Substitutions in an antibody Fv against a HepT-like protein

The target is a HepT-like domain-containing protein from Carboxydothermus.

Target sequence (residues cited without a prefix): MTPRDIMIISARIKEELKNIKKLEDELIEKGYYSGQKNLKKILSGDSFIIRAVASILHDIYVCIENIFKIIAREFDGKVPASENWHKELLLQMALDIDGVRKRVISRELWEKLEELRGFRHVFRNVYGFNLNEEKILALLIKLPDTLRLFFAEIEEFIEFLQKSVADRE

Starting Fv (heavy chain H: and light chain L:, each numbered sequentially): VH: QVQLVESGGGLIQPGGSLRLSCAASGFFLYFPPMSWVRQAPGKGLEWVSVIQSNYEPYYADSVKGRFTISRDNSKNTLYLQMNSLRAEDTAVYYCAREGRRNPALEYWGQGTLVTVSS VL: QSALTQPPSASGSPGQSVTISCTGTSSDVGGSNSVSWYQQHPGKAPKLMIYEDSKRPSGVPDRFSGSKSGNTASLTVSGLQAEDEADYYCSSRDSDDDTYVFGGGTKLTVL

The predicted pose of the binder on its target:
């Protein structure tokens, strides 16, 4: 893998990170990214707001998953293809793969992302008016910590890749 | 390799105004909380203000109503607007940022001196 | 005023251990808030030594250790070295609004 390849892969990952940031900023601008007390008031039984927030949570995980697909394809040589591929892809990112790459995410981050992955499955398989407000609230409360850790670990992975190329030269 | 560089300090008369700037370097898509912390000559550290990742500001009681914290993401710069300055505001003002993983002030600038004197 | 109480000074000989206390209340040190410790040499910016009560940032030697019990946090510096002579500040971080309160500071002298 050439230094140019690493730069292109890093740029693709950074573009998805920007997409996640745009979605986070939408929550911030609407006041859905504030203290727990405010979130309960804002979400209190408004089906339209609940559906909008649920869609944003879903889209955030789609962006995260796109980053993992880039890494799986470019470093691991394959993306999981089974019926359970979403779960397998997430687990693959938490594995050290000897002779290939170090793990992309820690176990702590993997546990947090499992919750979002599970929600993505529910969101795609139920009518919007059947979405559970309490589950969405719980995810929103955790989201700042989850995204803080996600950005930290992905940015560290990019920095590790870039340093490994610089050291070879 | 996070670096923070403060500027805008100087000598000002009581009742005057100054705006401090903190230029941040490095790659930042996520925006950890950033704070201003001051230290009067020969004294301890005093937390002044924070701006959260969601842009919510908070202030120490001693500066509420006089100071305003803000951030310009396009310039990756933190500001502290200080109005109605008093002699007790004389201090070195540090810009500080939380770590990526560490909910504590991991990165500090070298500070900028504000002197409020007649 | 300051919510966190530290002794104004502490001292030890090279190779010894020194413990610096930081006493607050159930609403800061004793609550869900995290405690951090900062080292400051004269004319320098503070440096983070301990976060989340007991964790060390990368590059901080393991002879610096932190603990918390009830409303009191402690920083222990073992195997004292001349460069450990500095001012040390504890701090409590509010987990909801990311505000900080500092202790009054402790001047550590290495004899």
């Amino acid at each position: 893998m050439t230094p140019r390849d690493i730069m292109i892969i890093s740029a693709r990952i950074k573009e998805e990170l920007k997409n996640i940031k745009k979605l986070e900023d939408e929550l911030i601008e609407k006041g859905y990214y504030s203290g727990q007390k405010n979130l309960k008031k804002i979400l209190s039984g408004d089906s339209f707001i609940i559906r909008a927030v649920a869609s944003i949570l879903h889209d955030i995980y789609v962006c995260i998953e796109n980053i993992f697909k880039i890494i799986a394809r470019e470093f691991d040589g394959k993306v999981p293809a089974s019926e359970n591929w979403h779960k397998e892809l997430l687990l693959q990112m938490a594995l050290d793969i000897d002779g290939v790459r170090k793990r992309v995410i820690s176990r702590e981050l993997w546990e947090k992302l499992e919750e979002l992955r599970g929600f993505r499955h529910v969101f795609r398989n139920v009518y919007g008016f059947n979405l559970n407000e309490e589950k969405i609230l719980a995810l929103l409360i955790k989201l700042p910590d989850t995204l803080r850790l996600f950005f930290a670990e992905i940015e560290e992975f990019i920095e590790f890749l870039q340093k490994s190329v610089a050291d070879r030269e | 390799q996070v670096q923070l560089v403060e500027s805008g300090g100087g000598l000002i008369q009581p009742g005057g105004s100054l705006r401090l700037s903190c230029a941040a370097s490095g790659f930042f898509l996520y925006f950890p909380p950033m704070s201003w912390v001051r230290q009067a000559p020969g004294k301890g550290l005093e937390w002044v203000s924070v701006i959260q990742s969601n842009y919510e500001p908070y202030y120490a009681d001693s500066v509420k109503g006089r100071f305003t914290i803000s951030r310009d993401n396009s310039k990756n710069t933190l500001y502290l607007q200080m109005n109605s300055l008093r002699a007790e505001d004389t201090a070195v003002y540090y810009c500080a940022r939380e770590g990526r993983r560490n909910p504590a002030l991991e990165y500090w600038g070298q500070g900028t001196l504000v002197t409020v004197s007649s | 005023q300051s919510a966190l109480t530290q002794p104004p000074s502490a001292s030890g000989s090279p190779g010894q251990s020194v413990t610096i206390s930081c006493t607050g209340t159930s609403s800061d040190v004793g609550g869900s808030n995290s405690v951090s410790w900062y080292q400051q040499h004269p004319g320098k910016a503070p440096k983070l030594m301990i976060y989340e009560d007991s964790k060390r940032p990368s590059g901080v030697p393991d002879r610096f250790s932190g603990s918390k019990s009830g409303n009191t946090a402690s920083l222990t510096v073992s195997g004292l070295q001349a460069e450990d002579e500095a001012d040390y500040y504890c701090s409590s971080r509010d987990s909801d609004d990311d505000t900080y309160v500092f202790g009054g500071g402790t001047k550590l002298t290495v004899l």

All structures and outcomes here are computed predictions, and none has been confirmed by experiment.

1. The predicted effect of H:Pro33Asn on affinity is strongly detrimental. The CDR-H1 proline only grazes Arg148, yet with asparagine the Fv cannot be placed reliably on the target. So slight a contact hardly explains the loss; more likely the ring's restraint on the backbone helps shape the loop. The starting design remains the incumbent.

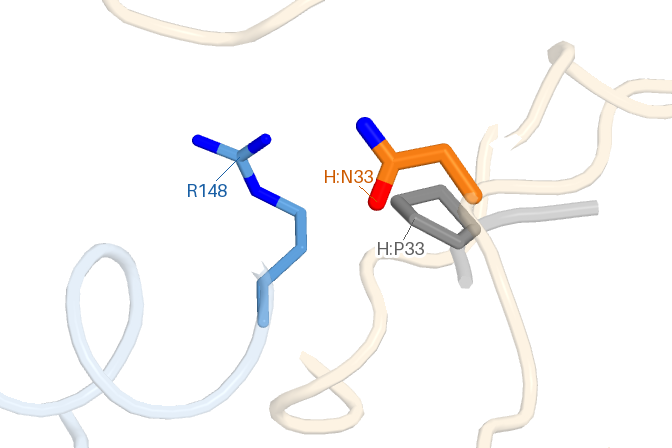
H:Pro33Asn beside Arg148, with the old side chain in gray, the new one in orange and the target in blue. Each close-up shows one of several predicted models, with close polar atoms joined by dashes; the discussion ignores those that don't recur across predictions.

2. Binding-wise, the H:Tyr55Asn variant is predicted to be severely impaired. The CDR-H2 tyrosine rests against Ile28 on a target helix, whereas the variant has no well-defined binding mode. A short amide is probably a poor replacement for a ring beside this aliphatic side chain, and the tyrosine stays.

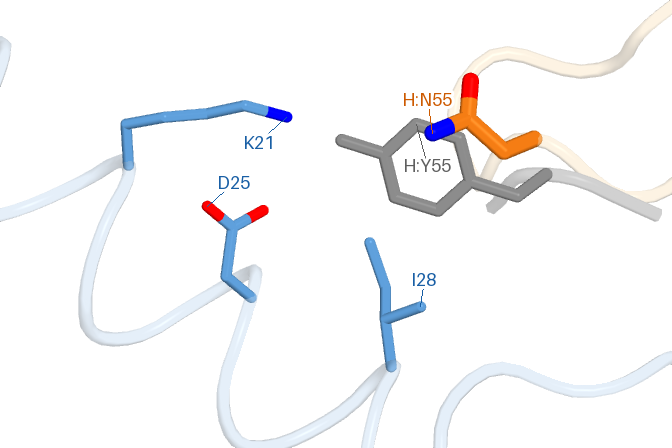
H:Tyr55Asn with target residues Lys21, Asp25 and Ile28.

3. The computed binding call for H:Leu29Phe is a loss. This CDR-H1 leucine sits against Leu17, Lys18 and Phe151 while its backbone hydrogen-bonds to Glu155. Phenylalanine is also hydrophobic, but the docking becomes uncertain, suggesting that a larger, flat ring fits this spot less well. The incumbent stands.

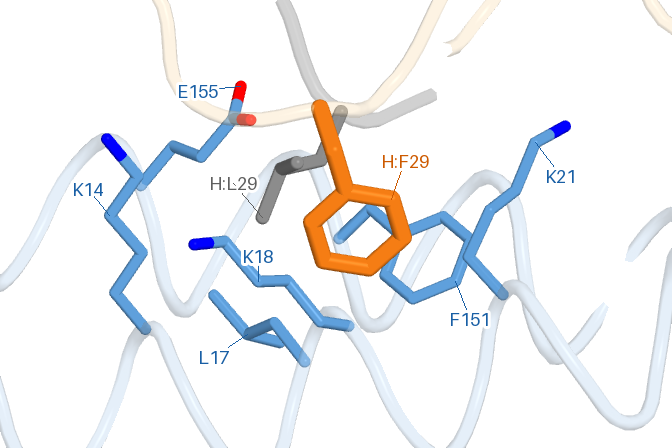
H:Leu29Phe among target residues including Leu17, Lys18, Phe151 and Glu155.

4. H:Asn54Tyr is modelled as a much worse binder. In CDR-H2, the asparagine touches Ile28 and hydrogen-bonds to the backbone of Tyr33 in a target loop. No convincing complex emerges with tyrosine, which is probably too long to reproduce that close polar contact. The asparagine is retained.

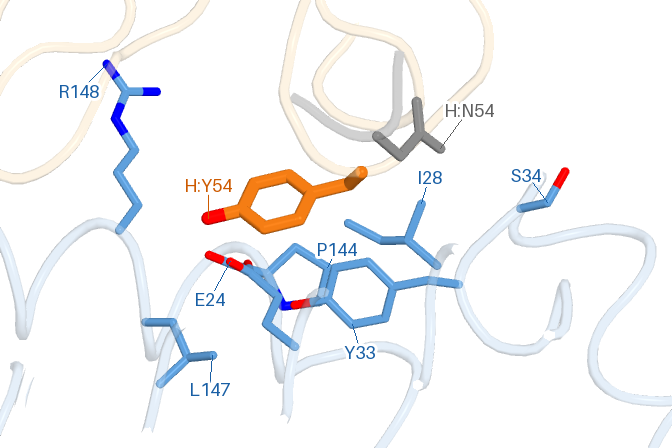
H:Asn54Tyr with nearby target residues, including Glu24, Ile28 and Tyr33.

5. Binding after H:Phe31Tyr + H:Pro103Tyr is predicted to be stronger. In CDR-H3, H:Pro103 only brushes Arg148, while the new tyrosine lies against it and hydrogen-bonds to Asp145. Neither ring at H:31 in CDR-H1 makes a persistent target contact, and H:Tyr55 loses its contact with Ile28. The new interactions at H:103 are a plausible explanation, but neither substitution is tested alone. Both pass into the new incumbent.

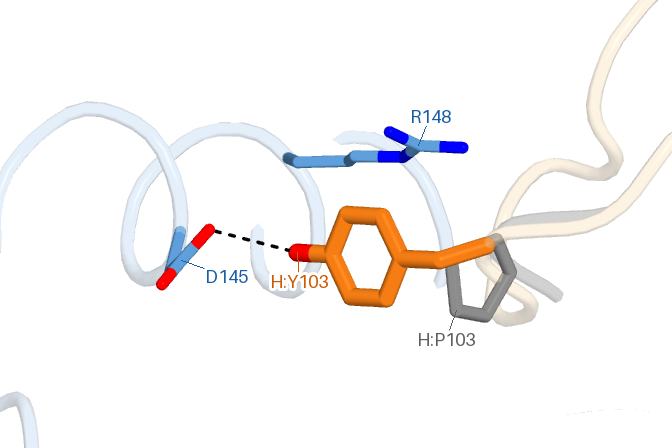
H:Pro103Tyr with target residues Asp145 and Arg148.

6. H:Pro33Glu, applied to this incumbent, is expected to yield a far looser binder. A carboxylate could in principle pair with Arg148, which the proline just reaches, but the variant finds no dependable placement. With both asparagine and glutamate faring badly, the loop seems to rely on proline's geometry, and the proline stays.

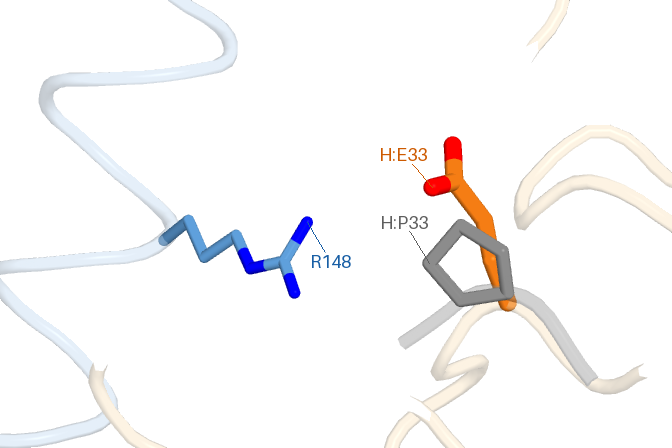
H:Pro33Glu overlaid on the earlier design's pose, beside the target's Arg148.

7. The expected effect of H:Arg101Gln on affinity is heavily detrimental. This CDR-H3 arginine lies along Glu153 and forms salt bridges with both Glu153 and Glu156. Glutamine can donate hydrogen bonds but is shorter and neutral, and the complex becomes ill-defined. The acidic pair apparently needs a positive partner with enough reach. The incumbent is unchanged.

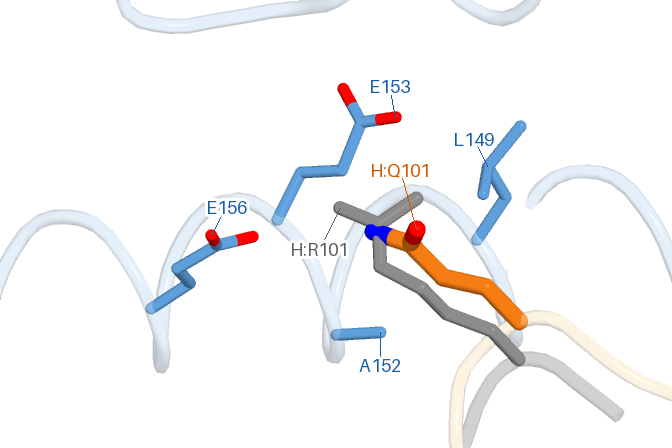
H:Arg101Gln with target residues Leu149, Ala152, Glu153 and Glu156.

8. In predicted binding, the H:Asn102Trp variant is essentially unchanged. This CDR-H3 residue hydrogen-bonds to Arg148 through its backbone both before and after, which may be why such different side chains are tolerated. Elsewhere H:Asn54 gains packing against Tyr33 and H:Tyr55 returns to Ile28, without clear benefit. The substitution is not carried forward.

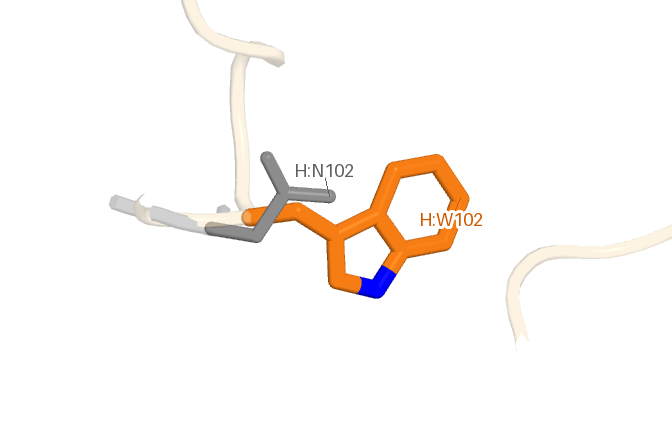
H:Asn102Trp, with no target residue near enough to be drawn.

9. The computed call for H:Ser53Gly + H:Tyr103Arg is a large loss of binding. The CDR-H2 serine only skims Ile28, whereas the tyrosine engages Asp145 and Arg148; the variant has no trustworthy pose. Arginine might be repelled by Arg148, and glycine might loosen CDR-H2, but the two effects cannot be separated. Neither substitution is kept.

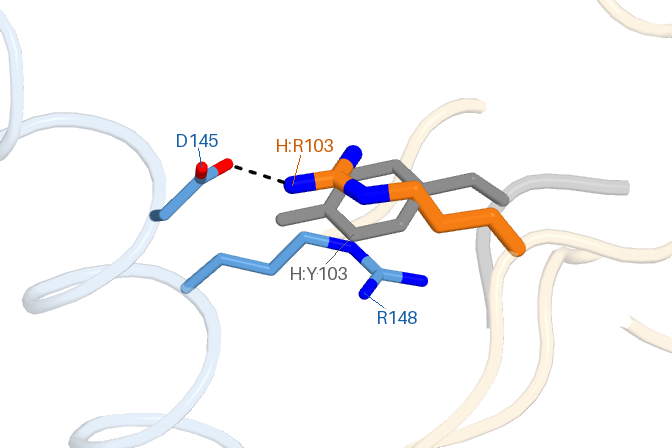
H:Tyr103Arg with target residues Asp145 and Arg148.

10. H:Tyr30His is modelled as a roughly neutral change. Histidine preserves this CDR-H1 tyrosine's packing against Arg148 and Phe151 and adds a hydrogen bond to Glu24, while H:Tyr55 regains Ile28. The smaller ring seems an adequate stand-in, and the new bond may only repay the cost of stripping water from its partners. The incumbent keeps tyrosine.

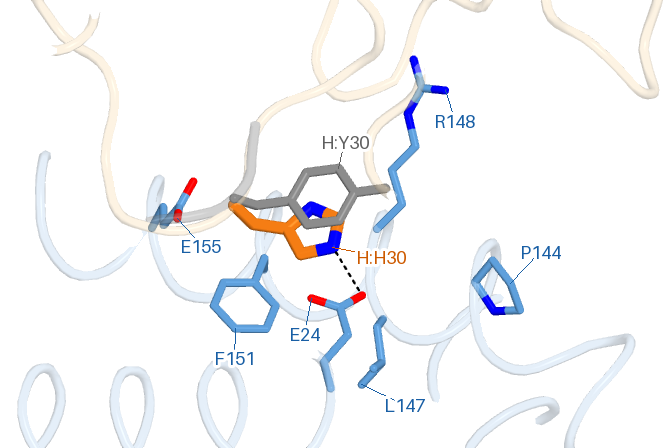
H:Tyr30His among target residues including Glu24, Arg148 and Phe151.

11. Binding after H:Glu98Gln is expected to be weaker. The CDR-H3 glutamate's salt bridge with Arg148 becomes a hydrogen bond, and H:Arg100 loses its backbone hydrogen bond to the same residue. H:Tyr55 recovers Ile28, and L:Arg93 no longer brings a like charge close to Arg148, but these do not compensate. Since glutamine has nearly the same shape, the negative charge is probably what matters. The glutamate stays.

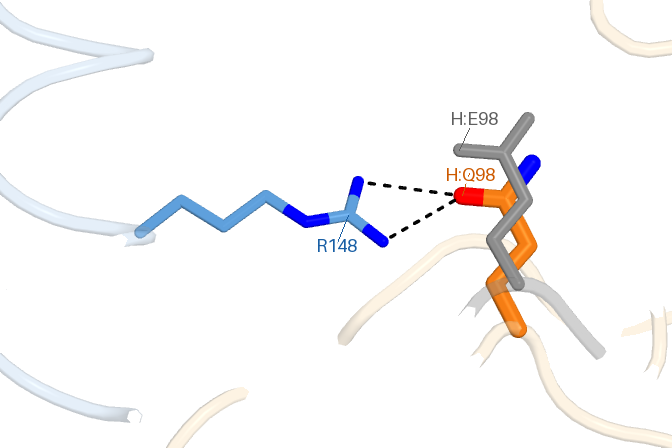
H:Glu98Gln beside the target's Arg148.

12. H:Phe28Gln + H:Pro32Met, applied to the incumbent, yields a much looser predicted binder. In CDR-H1, H:Phe28 has no lasting target contact and H:Pro32 scarcely reaches Arg148, yet the variant cannot be docked with confidence. Direct contacts do not explain this. A change in loop conformation is possible, from either substitution or both, and the pair is dropped.

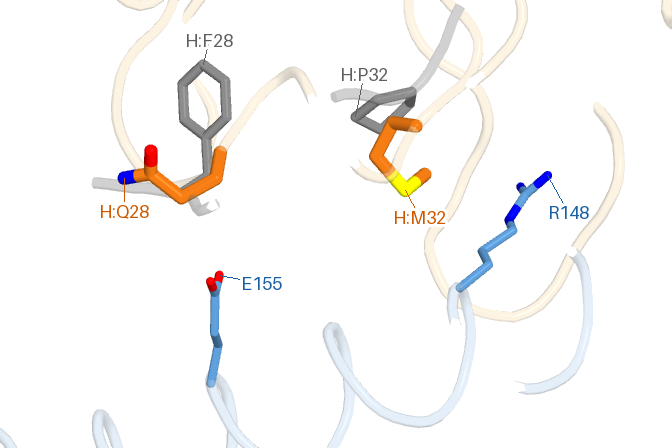
H:Phe28Gln + H:Pro32Met with target residues Arg148 and Glu155.

13. The predicted effect of H:Tyr30Phe on affinity is beneficial. Without its hydroxyl, the ring keeps Phe151 but leaves Arg148 for Lys18 and Lys21, and the Fv shifts on the target. H:Phe28 now settles against Lys14, Leu17 and Lys18. In exchange, H:Phe27 leaves Lys14, and hydrogen bonds are lost between the H:Arg100 backbone and Arg148 and between H:Tyr103 and Asp145. Unlike tyrosine or histidine, a wholly nonpolar ring may favor the aliphatic stems of the lysines, letting the loop bury more hydrophobic surface. This variant becomes the incumbent.

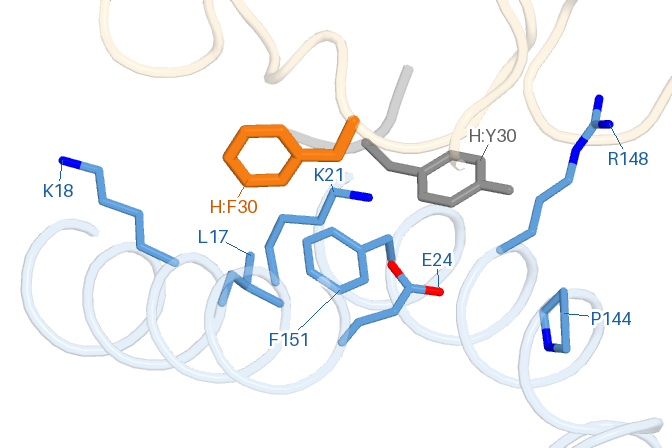
H:Tyr30Phe among target residues including Lys18, Lys21, Arg148 and Phe151.

14. Binding-wise, the H:Tyr31Trp variant is predicted to be improved. In the shifted incumbent, H:Tyr31 lies in the interface, hydrogen-bonding to Glu24 and touching Glu24, Leu147, Arg148 and Phe151. Tryptophan keeps Arg148 and Phe151 but extends over Ala152 and Glu155, hydrogen-bonding to the latter. H:Pro33 now presses on Arg148 and H:Arg97 forms a salt bridge with Glu155, while H:Phe30 loses Lys18 and H:Gly99 loses its backbone bond to Arg148. The indole probably suits this helix because it combines a broad nonpolar face with a donor for the carboxylate. The substitution is carried forward.

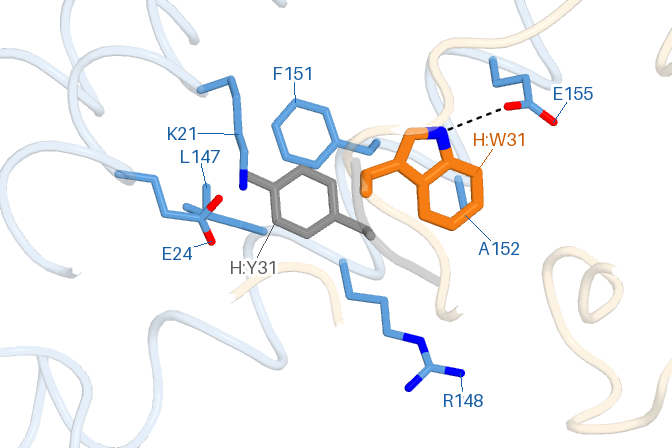
H:Tyr31Trp among target residues including Glu24, Arg148, Phe151, Ala152 and Glu155.

15. The modelled binding call for H:Trp31Tyr + H:Tyr55Arg is a loss. Tyrosine at H:31 gives up Ala152 and Glu155, bonds to Glu24 again and also touches Lys21, Leu147, Arg148 and Phe151. Arginine at H:55 keeps Ile28 but, despite its complementary charge, loses the packing and hydrogen bond that the incumbent's tyrosine makes with Asp25. The Fv moves: H:Phe28 trades Lys18 for Glu155, H:Leu29 gains Leu17, and H:Phe30 comes off Lys21 and Phe151. Undoing the tryptophan probably contributes, given the previous variant, but the arginine's share is unknown. Neither is kept.

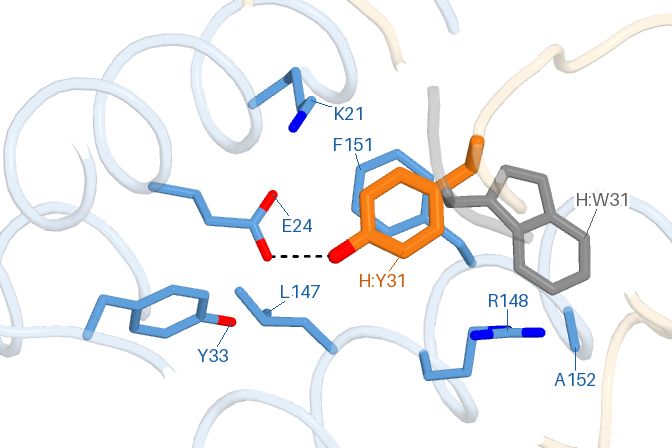
H:Trp31Tyr among target residues including Lys21, Glu24, Leu147, Arg148 and Phe151.

The best design overall is variant 14, which differs from the start by H:Tyr30Phe + H:Phe31Trp + H:Pro103Tyr. It is predicted to bind far better than the starting Fv, and its interface is modelled with confidence.

Final Fv: VH: QVQLVESGGGLIQPGGSLRLSCAASGFFLFWPPMSWVRQAPGKGLEWVSVIQSNYEPYYADSVKGRFTISRDNSKNTLYLQMNSLRAEDTAVYYCAREGRRNYALEYWGQGTLVTVSS VL: QSALTQPPSASGSPGQSVTISCTGTSSDVGGSNSVSWYQQHPGKAPKLMIYEDSKRPSGVPDRFSGSKSGNTASLTVSGLQAEDEADYYCSSRDSDDDTYVFGGGTKLTVL

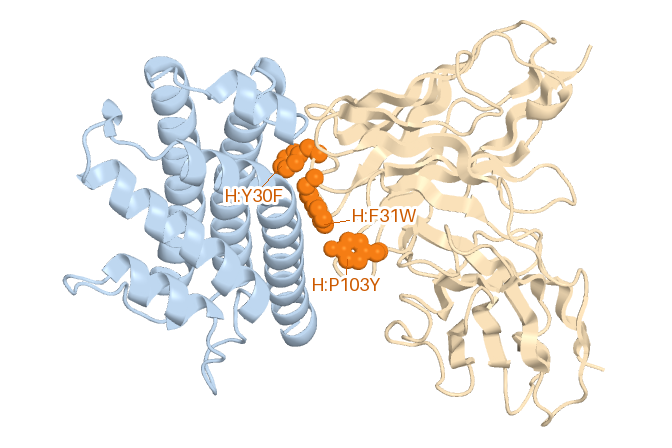
The whole final complex, with the target in pale blue, the binder in pale orange and the side chains that differ from the start as orange spheres.

Against this target, the predictions favor an aromatic CDR-H1 spread across the helical surface. H:Phe28 covers Lys14, Leu17 and Lys18, a nonpolar ring at H:30 meets Lys21 and Phe151, and tryptophan at H:31 spans Arg148 to Glu155. In CDR-H2, they favor a compact asparagine at H:54 and tyrosine at H:55 around Ile28, with the tyrosine also bonding to Asp25. H:Tyr103 comes from a favorable pair, but has no steady contact in the final complex, so its own value is uncertain.

The predictions also favor matched charges around these rings. Arg148 takes acidic partners, H:Glu98 and L:Asp98, while Glu153, Glu155, Glu156 and Glu159 are met by H:Arg97, H:Arg100 and H:Arg101. Of these, only H:98 and H:101 are probed by substitution, and neutralizing either weakens predicted binding. Other things to avoid are polar replacements for H:Pro33, a bulky ring at H:54 and, at least in the starting pose, one at H:29. A residue with little target contact is not necessarily free to change, and an added hydrogen bond does not by itself promise a predicted gain.